# Fitting a minibinder to the helical face of FliT

A surface that mixes hydrocarbon with charge asks a binder to cover greasy side chains without stripping water from ions it cannot pair. This site on FliT, a flagellar protein from Pseudomonadota, posed that problem, with leucines, isoleucines and methionines lying among acidic and basic residues.

Target sequence: MAIHLLDYYQAIERTSQAMLDAAQTQDWDEMVRLESACAVLIARLRELGSETPLTPEERARKQRIMLTLLRHDAQIRELVEPWVDELGTVLHPPQSRLLH

Starting minibinder of 84 residues: MTKKEIKKIAKESLKKYKKIPSTKEGGKEVAKLREEFRKALIEFLEESNDPEEREIAEILKKYGMSESVFVFLLILIKDIPLNQ

The predicted pose of the binder on its target:
Amino acid sequence: MAIHLLDYYQAIERTSQAMLDAAQTQDWDEMVRLESACAVLIARLRELGSETPLTPEERARKQRIMLTLLRHDAQIRELVEPWVDELGTVLHPPQSRLLH
Amino acid sequence: MTKKEIKKIAKESLKKYKKIPSTKEGGKEVAKLREEFRKALIEFLEESNDPEEREIAEILKKYGMSESVFVFLLILIKDIPLNQ
């Protein structure tokens, strides 16, 4: 895999951490902005699609990033849940699906 | 469930996702597709010899996944070589 693909994985991981930090401090505007940034990164990753095989180190890092994102996603969902009704308007900005 | 099977499910799910319109009706279709994929991924991961993969299965069981994570996992799993 080219180094720029791993760069997208790492950027997605950093953005996910920033989203968790924003949710923990109840900075919902920042969380929404970061979610949008994450969506852009994932869309760019889709465009890079097919690739050369990953080295063992790159594959292991990709797996750790996947686990980290799932853990952050779960924590963010847990933090947001009590505020869902209040956040409804903030979380309804115009948005497209990542792949549409 | 095998690595080949989950990769095929991910490819099929991504194909369906791309065809779903960005409407309220489409959003319900995405939620259904997301739940179907979550269940399949759990079934695959909970049988894994890798304790980290089994942890992922437990996270998915308890917390589910957001749409952003769902799309990310479809891309990741679709493109992961079977011999990862």
């Amino acid at each position: 895999m080219a180094i720029h693909l791993l760069d997208y994985y790492q950027a997605i991981e950093r953005t996910s951490q920033a989203m968790l930090d924003a949710a923990q401090t109840q900075d919902w505007d920042e969380m929404v902005r970061l979610e949008s940034a994450c969506a852009v990164l994932i869309a760019r990753l889709r465009e890079l699609g097919s690739e050369t095989p990953l080295t063992p180190e790159e594959r292991a890092r990709k797996q750790r990033i996947m686990l980290t994102l799932l853990r952050h996603d779960a924590q963010i969902r847990e933090l947001v849940e009590p505020w869902v009704d209040e956040l409804g308007t903030v979380l309804h900005p115009p948005q497209s699906r990542l792949l549409h | 469930m095998t690595k080949k099977e989950i990769k095929k499910i991910a490819k099929e799910s991504l194909k369906k996702y791309k065809k779903i319109p960005s409407t309220k009706e489409g959003g319900k279709e995405v939620a259904k597709l997301r739940e179907e994929f979550r269940k399949a991924l759990i079934e695959f991961l909970e049988e894994s010899n890798d304790p980290e993969e089994r942890e992922i299965a437990e996270i998915l069981k308890k917390y589910g996944m957001s749409e952003s994570v769902f799309v990310f996992l479809l891309i990741l799993i679709k493109d992961i070589p079977l011999n990862q």

The binder met FliT mainly through helices 3 and 4. Each mutant was made from, and judged against, the reference, meaning the best design at that point. All structures and effects came from comparing computed models of the interface, and none was measured.

## Helix 1 at the rim

L14F/K18G changed the binder's L14, which had no consistent partner, and K18, which sat near the like charge of target R46. The predicted effect was neutral, and neither mutation was kept. F14 rested against R46, while G18 hardly reached it. Removing the apparent repulsion brought no net benefit in this pairing.

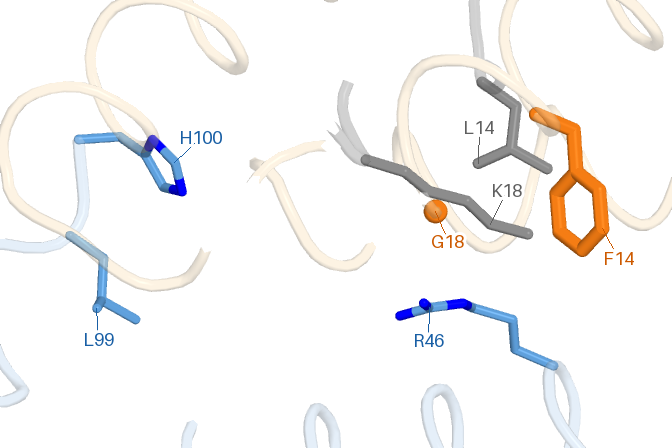
L14F/K18G near target R46, L99 and H100, with old side chains gray, new ones orange and target residues blue. Dashes in these pictures mark polar contacts in a single prediction; the text goes by what most predictions agree on, which may be fewer bonds.

## The contact faces of helices 3 and 4

In I56M/S68R, the old isoleucine lay against target L67 and L70, and the serine hydrogen-bonded to target E35. The result was a large predicted gain, and this became the reference. M56 added target M66 to its contacts. R68 stretched along target M19 and C38 and formed salt bridges with E35 and D73. Arginine probably suited this spot because it offers a hydrocarbon stem for packing and a cationic tip for the acids, though the two mutations were not separated.

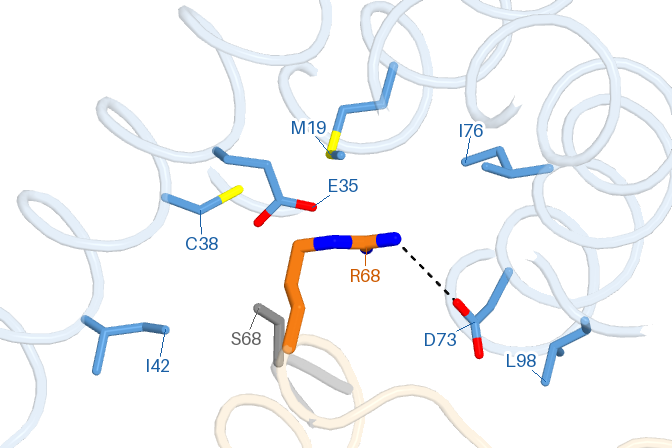
S68R among target M19, E35, C38 and D73.

V69F/D79Q replaced a valine that leaned on target D73 and an aspartate that grazed target G49, S50, E51 and K62. It was computed to be strongly unfavorable and was dropped. F69 touched target L69, L70 and D73, while Q79 met S50 and hydrogen-bonded to the R46 backbone. Elsewhere, salt bridges from binder K11 to target E51 and from binder E52 to target R64 disappeared. The ring may have been too bulky for a closely fitted position.

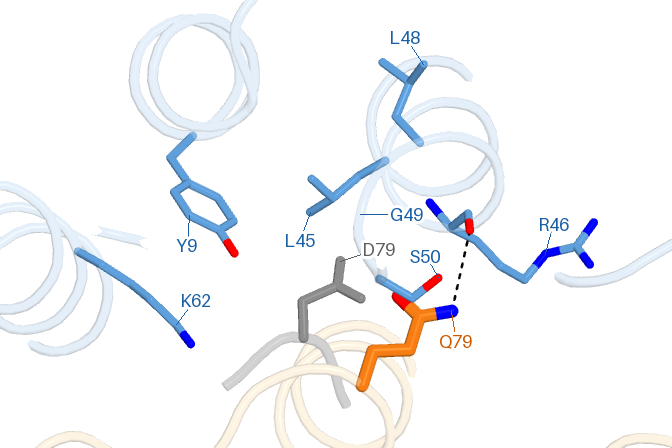
D79Q beside target R46, G49, S50 and K62.

Before I59T/L76E, binder I59 touched target L70 and R71, and L76 nestled against target Y9, K62 and M66. The predicted effect was negative, so the reference stood. The binder shifted, with T59 now against target A74. E76 hydrogen-bonded to Y9 and paired with K62 but left M66. These polar contacts probably did not repay the lost hydrophobic packing and the cost of partly burying a carboxylate.

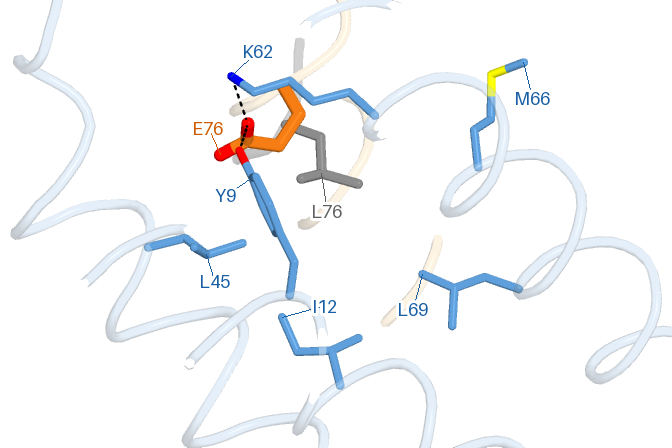
L76E with target Y9, L45, K62 and M66.

L76Y/I80Q changed the same leucine, along with a loop isoleucine that only brushed target K62. This pair was computed to be favorable and was carried forward. Y76 retained target Y9, K62 and M66 and added Q63, while Q80 stayed marginal. A broad, uncharged ring may have covered the patch better, although a polar residue at the loosely engaged position 80 could also have helped.

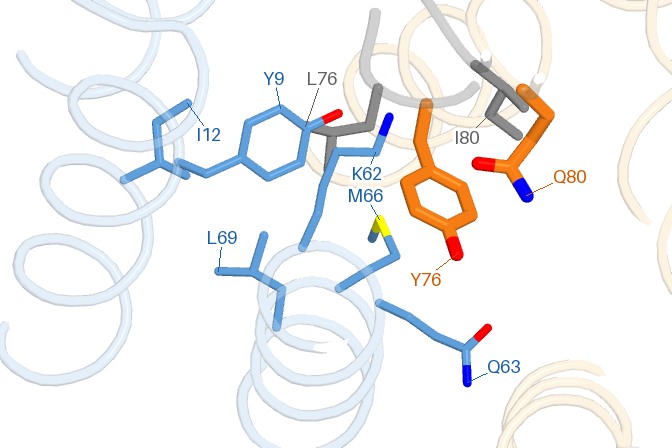
L76Y/I80Q near target Y9, K62, Q63 and M66.

L60Y/R68M altered a leucine touching target L70 and the arginine that bridged target E35 and D73. A large predicted loss followed, and both were discarded. M68 still lay along target M19, C38 and I42, and Y60 gained a hydrogen bond to D73, but the arginine's salt bridges were gone. Since packing survived, the missing charge was the likeliest cause, with crowding by the tyrosine also possible.

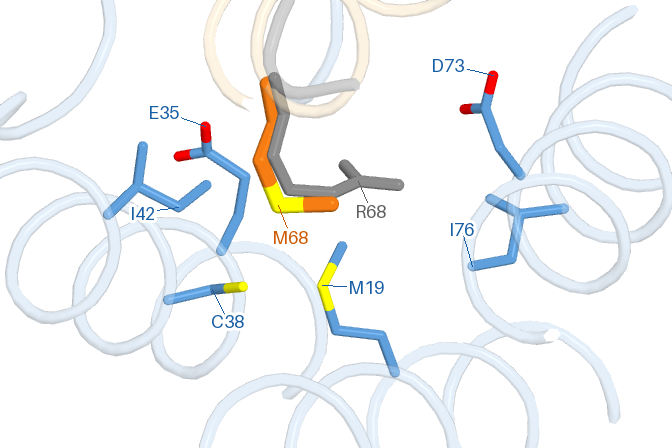
R68M among target M19, E35, C38, I42 and D73.

## The tail and the polar edges

Q84W changed the binder's terminal residue, which made only glancing contact with target R59. There was no predicted gain or loss, and the glutamine stayed. The tryptophan found no stable partner, perhaps because a chain end is too mobile to hold a ring in place.

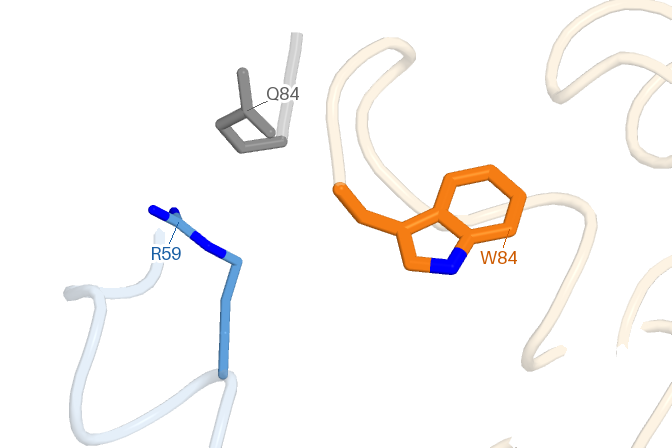
Q84W near target R59.

E55Q/E67R replaced two binder glutamates, salt-bridged to target R71 and R97 respectively. The pair was computed to be neutral and was not adopted. Q55 held R71 through a hydrogen bond, whereas R67 had no lasting contact. Neither ion pair seemed essential, as is common where water competes for the charges.

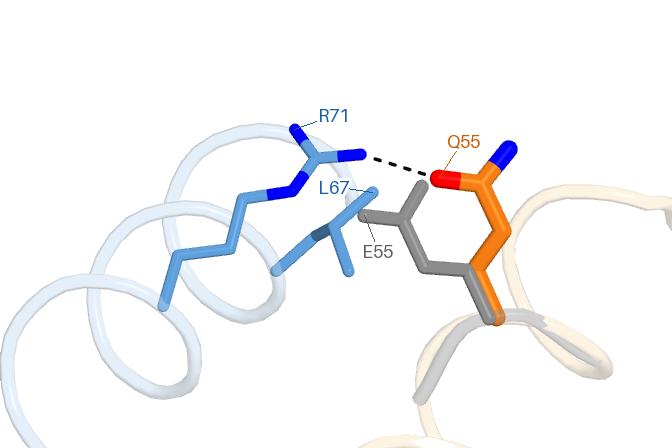
E55Q beside target L67 and R71.

D79Q was then made alone, with the aspartate now resting on target S50. Its predicted effect was negligible, leaving the reference unchanged. Q79 merely skimmed target L5, Y9, L45, G49 and K62. This pointed to V69F as the source of the earlier large loss, although the background had changed in between.

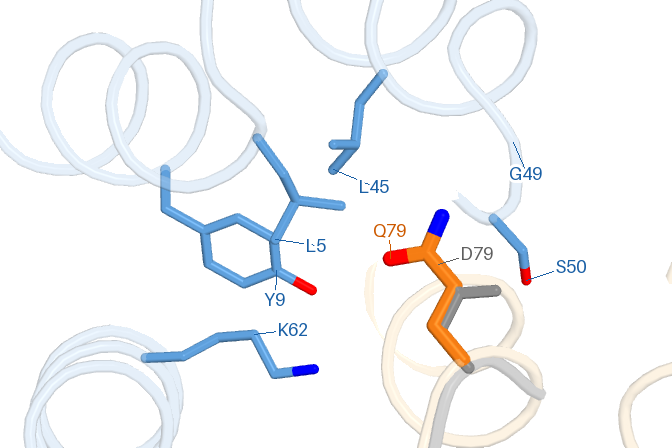
D79Q with target L5, Y9, L45, G49, S50 and K62.

S66K removed a loop serine that hydrogen-bonded to target D73 through both side chain and backbone. It too was computed to be neutral and was left behind. K66 gave up those bonds and formed a salt bridge with target E35, plausibly an even trade within the same acidic patch.

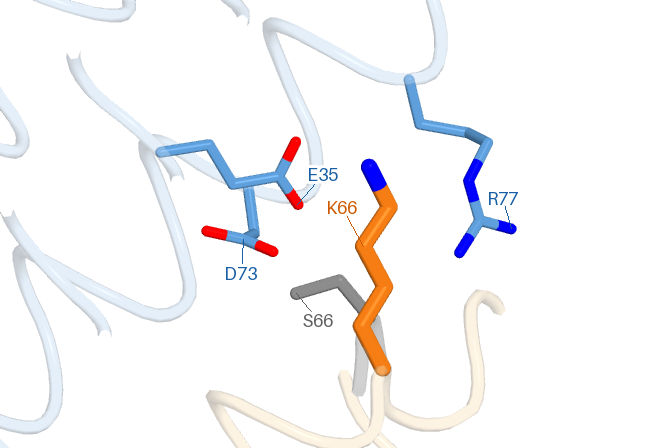
S66K near target E35, D73 and R77.

## The hydrophobic face of helix 4 and neighboring helix 1

Y17E/Y76Q exchanged two binder tyrosines, the first against target R97 and the second against target Y9, K62, Q63 and M66. The predicted effect was neutral, and the tyrosines remained. E17 paired with target R46, while Q76 hydrogen-bonded to Y9 and still touched K62 and M66. Position 76 thus appeared to tolerate an uncharged polar residue, unless the new salt bridge masked a cost.

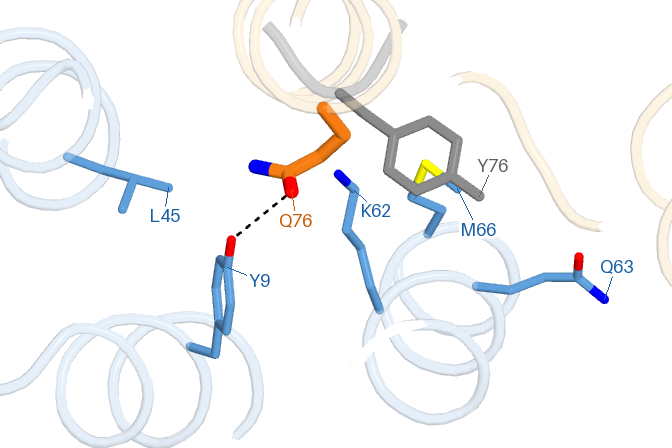
Y76Q among target Y9, K62, Q63 and M66.

For K18Y/F72Y, the old lysine lay against target R46 and the phenylalanine sat among target I12, I42, M66 and L69. No net change was predicted, and the reference held. Y18 stayed against R46, and Y72 traded M66 for target C38. The pocket apparently accommodated a hydroxyl, and removing the charge at 18 again brought no evident reward.

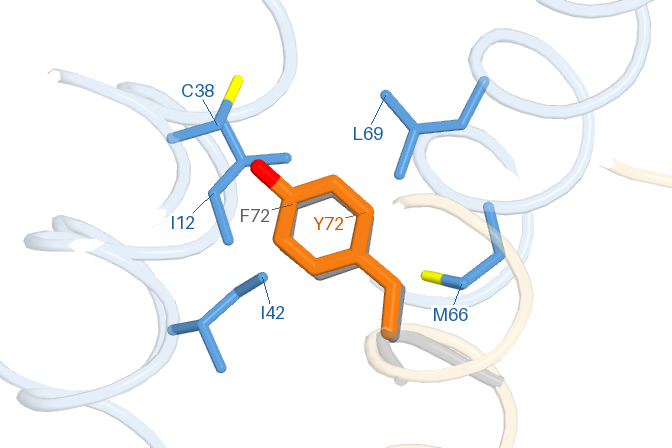
F72Y with target I12, C38, I42, M66 and L69.

F72I put a branched aliphatic side chain in place of that same ring. The predicted effect was positive, making this the new reference. I72 kept target I42, M66 and L69 but no longer reached I12. The gain belonged to this mutation alone, yet the contacts did not explain it. Perhaps a smaller residue let the helices settle together more easily than either aromatic did.

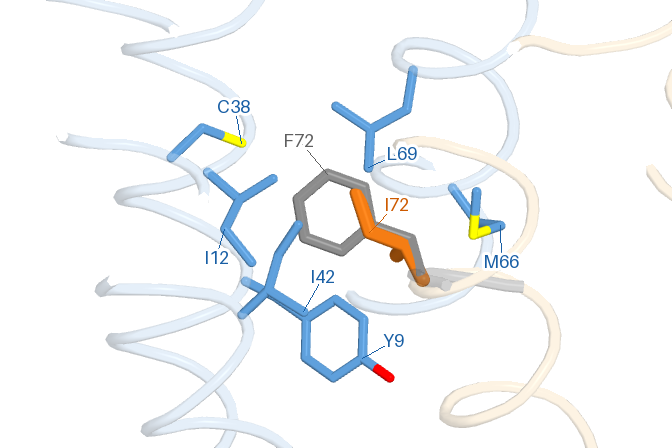
F72I among target I12, I42, M66 and L69.

## Along the two contact helices

Y63E/I75V changed a tyrosine that touched target A74 and made a backbone hydrogen bond to R77, plus an isoleucine lying on target L45 and R46. The mutant was computed to be neutral and was set aside. All those contacts persisted, which may explain the tolerance, even though E63 came near the like charge of target E78.

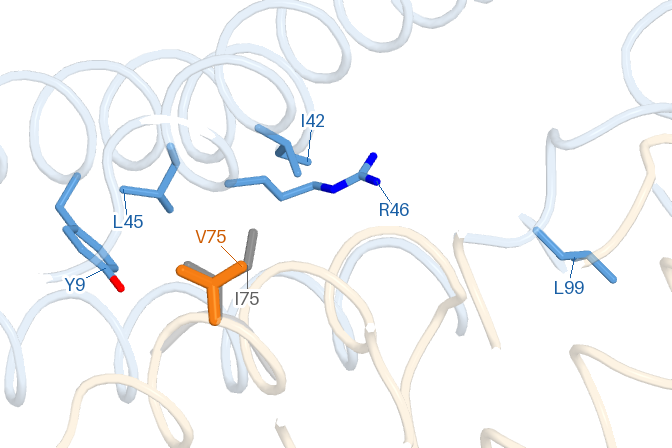
I75V beside target L45 and R46.

In M56F/R68E, the methionine had spanned target Q63, M66, L67 and L70, and the arginine had paired with target E35 and D73. This gave a predicted loss and was rejected. F56 kept all but Q63, whereas E68 lost the salt bridges and lay against target I42 and L98, close to E35. Charge reversal was the probable cause, consistent with R68M, though again a second mutation was present.

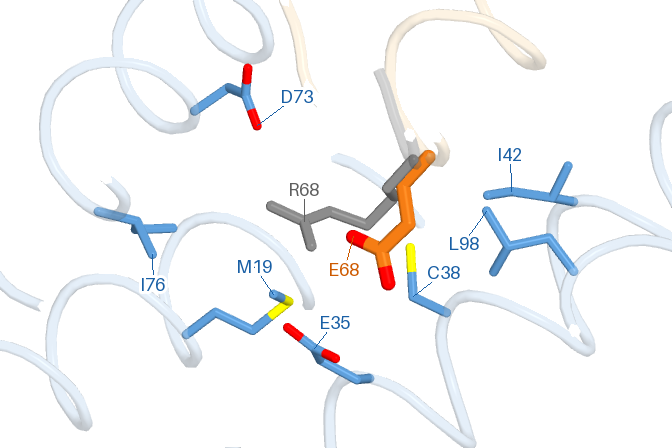
R68E near target E35, I42, D73 and L98.

## The turn after helix 3

M65F replaced a loop methionine at the fringe of target D73 and R77. With no appreciable predicted effect, it was not retained. The ring remained just as peripheral, so its extra surface apparently went unused.

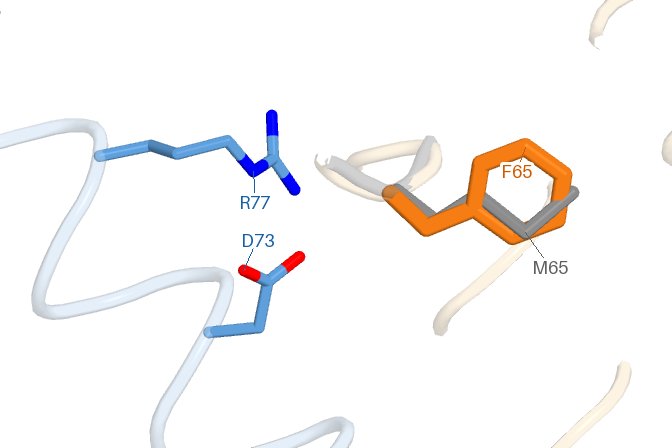
M65F near target D73 and R77.

Y63G/G64E removed the tyrosine contacting target A74 and R77 and changed a glycine only loosely associated with target D73 and R77. It was computed to be neither favorable nor unfavorable, and the reference stood. G63 had no persistent contact and E64 remained marginal, suggesting that this corner contributed little.

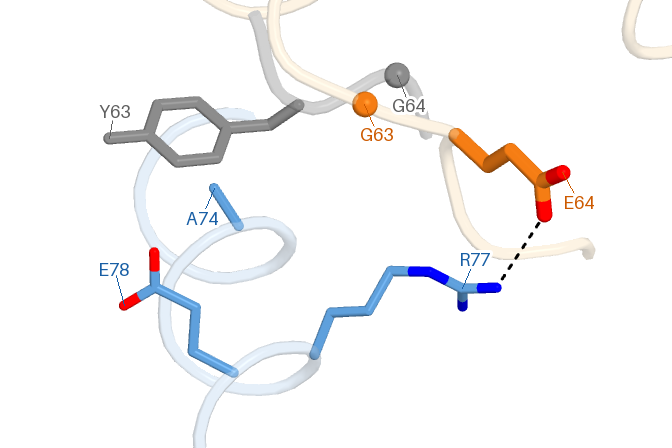
Y63G/G64E beside target A74, R77 and E78.

Y63G alone took the same tyrosine away from target A74 and R77. The predicted effect was again neutral, and it was not kept. G63 only grazed R77, so the tyrosine seemed dispensable even without a glutamate next door.

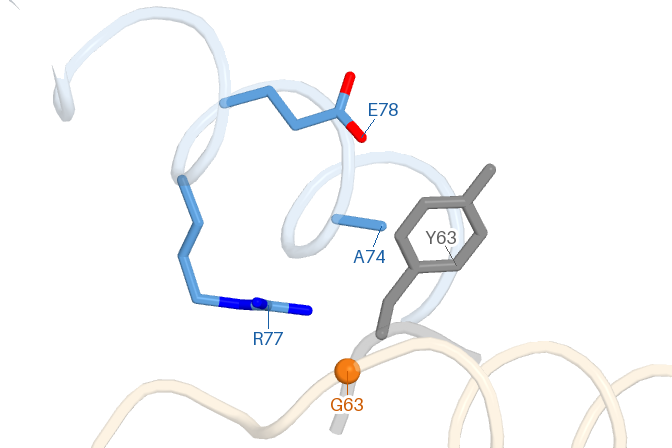
Y63G with target A74, R77 and E78.

## What FliT wants from a binder

The best design carried I56M/S68R/F72I/L76Y/I80Q, a large predicted gain over the start, and its interface was modelled with confidence.

Final sequence: MTKKEIKKIAKESLKKYKKIPSTKEGGKEVAKLREEFRKALIEFLEESNDPEEREMAEILKKYGMSERVFVILLIYIKDQPLNQ

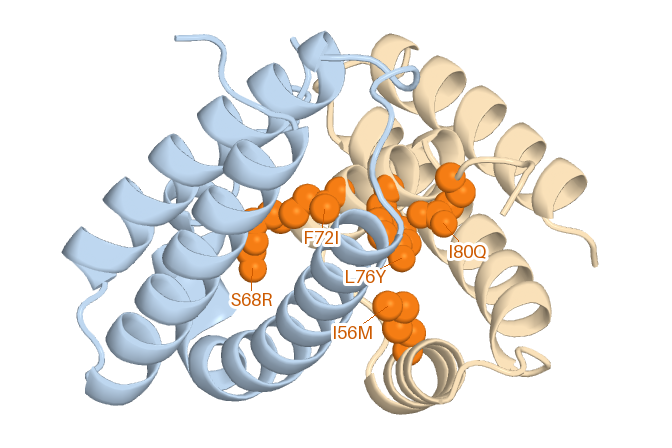
The whole final complex, with FliT pale blue, the binder pale orange and side chains that differ from the start as orange spheres.

The predictions favor arginine at binder position 68, where it can lie along target M19 and C38 and pair with E35 and D73. Around it they favor uncharged packing: methionine at 56 across target M66, L67 and L70, isoleucine over an aromatic ring at 72, and tyrosine at 76 against target Y9, K62 and M66, where glutamine may also serve. Only the preference at 72 was isolated, and the others rest on paired mutations.

Binder positions 18, 55, 63 to 67, 79 and 84 appear permissive, at least for the residues tried. The changes to avoid, again inferred from pairs, are removing or reversing the positive charge at 68, placing a carboxylate at 76, and replacing the small valine at 69 with a bulky ring.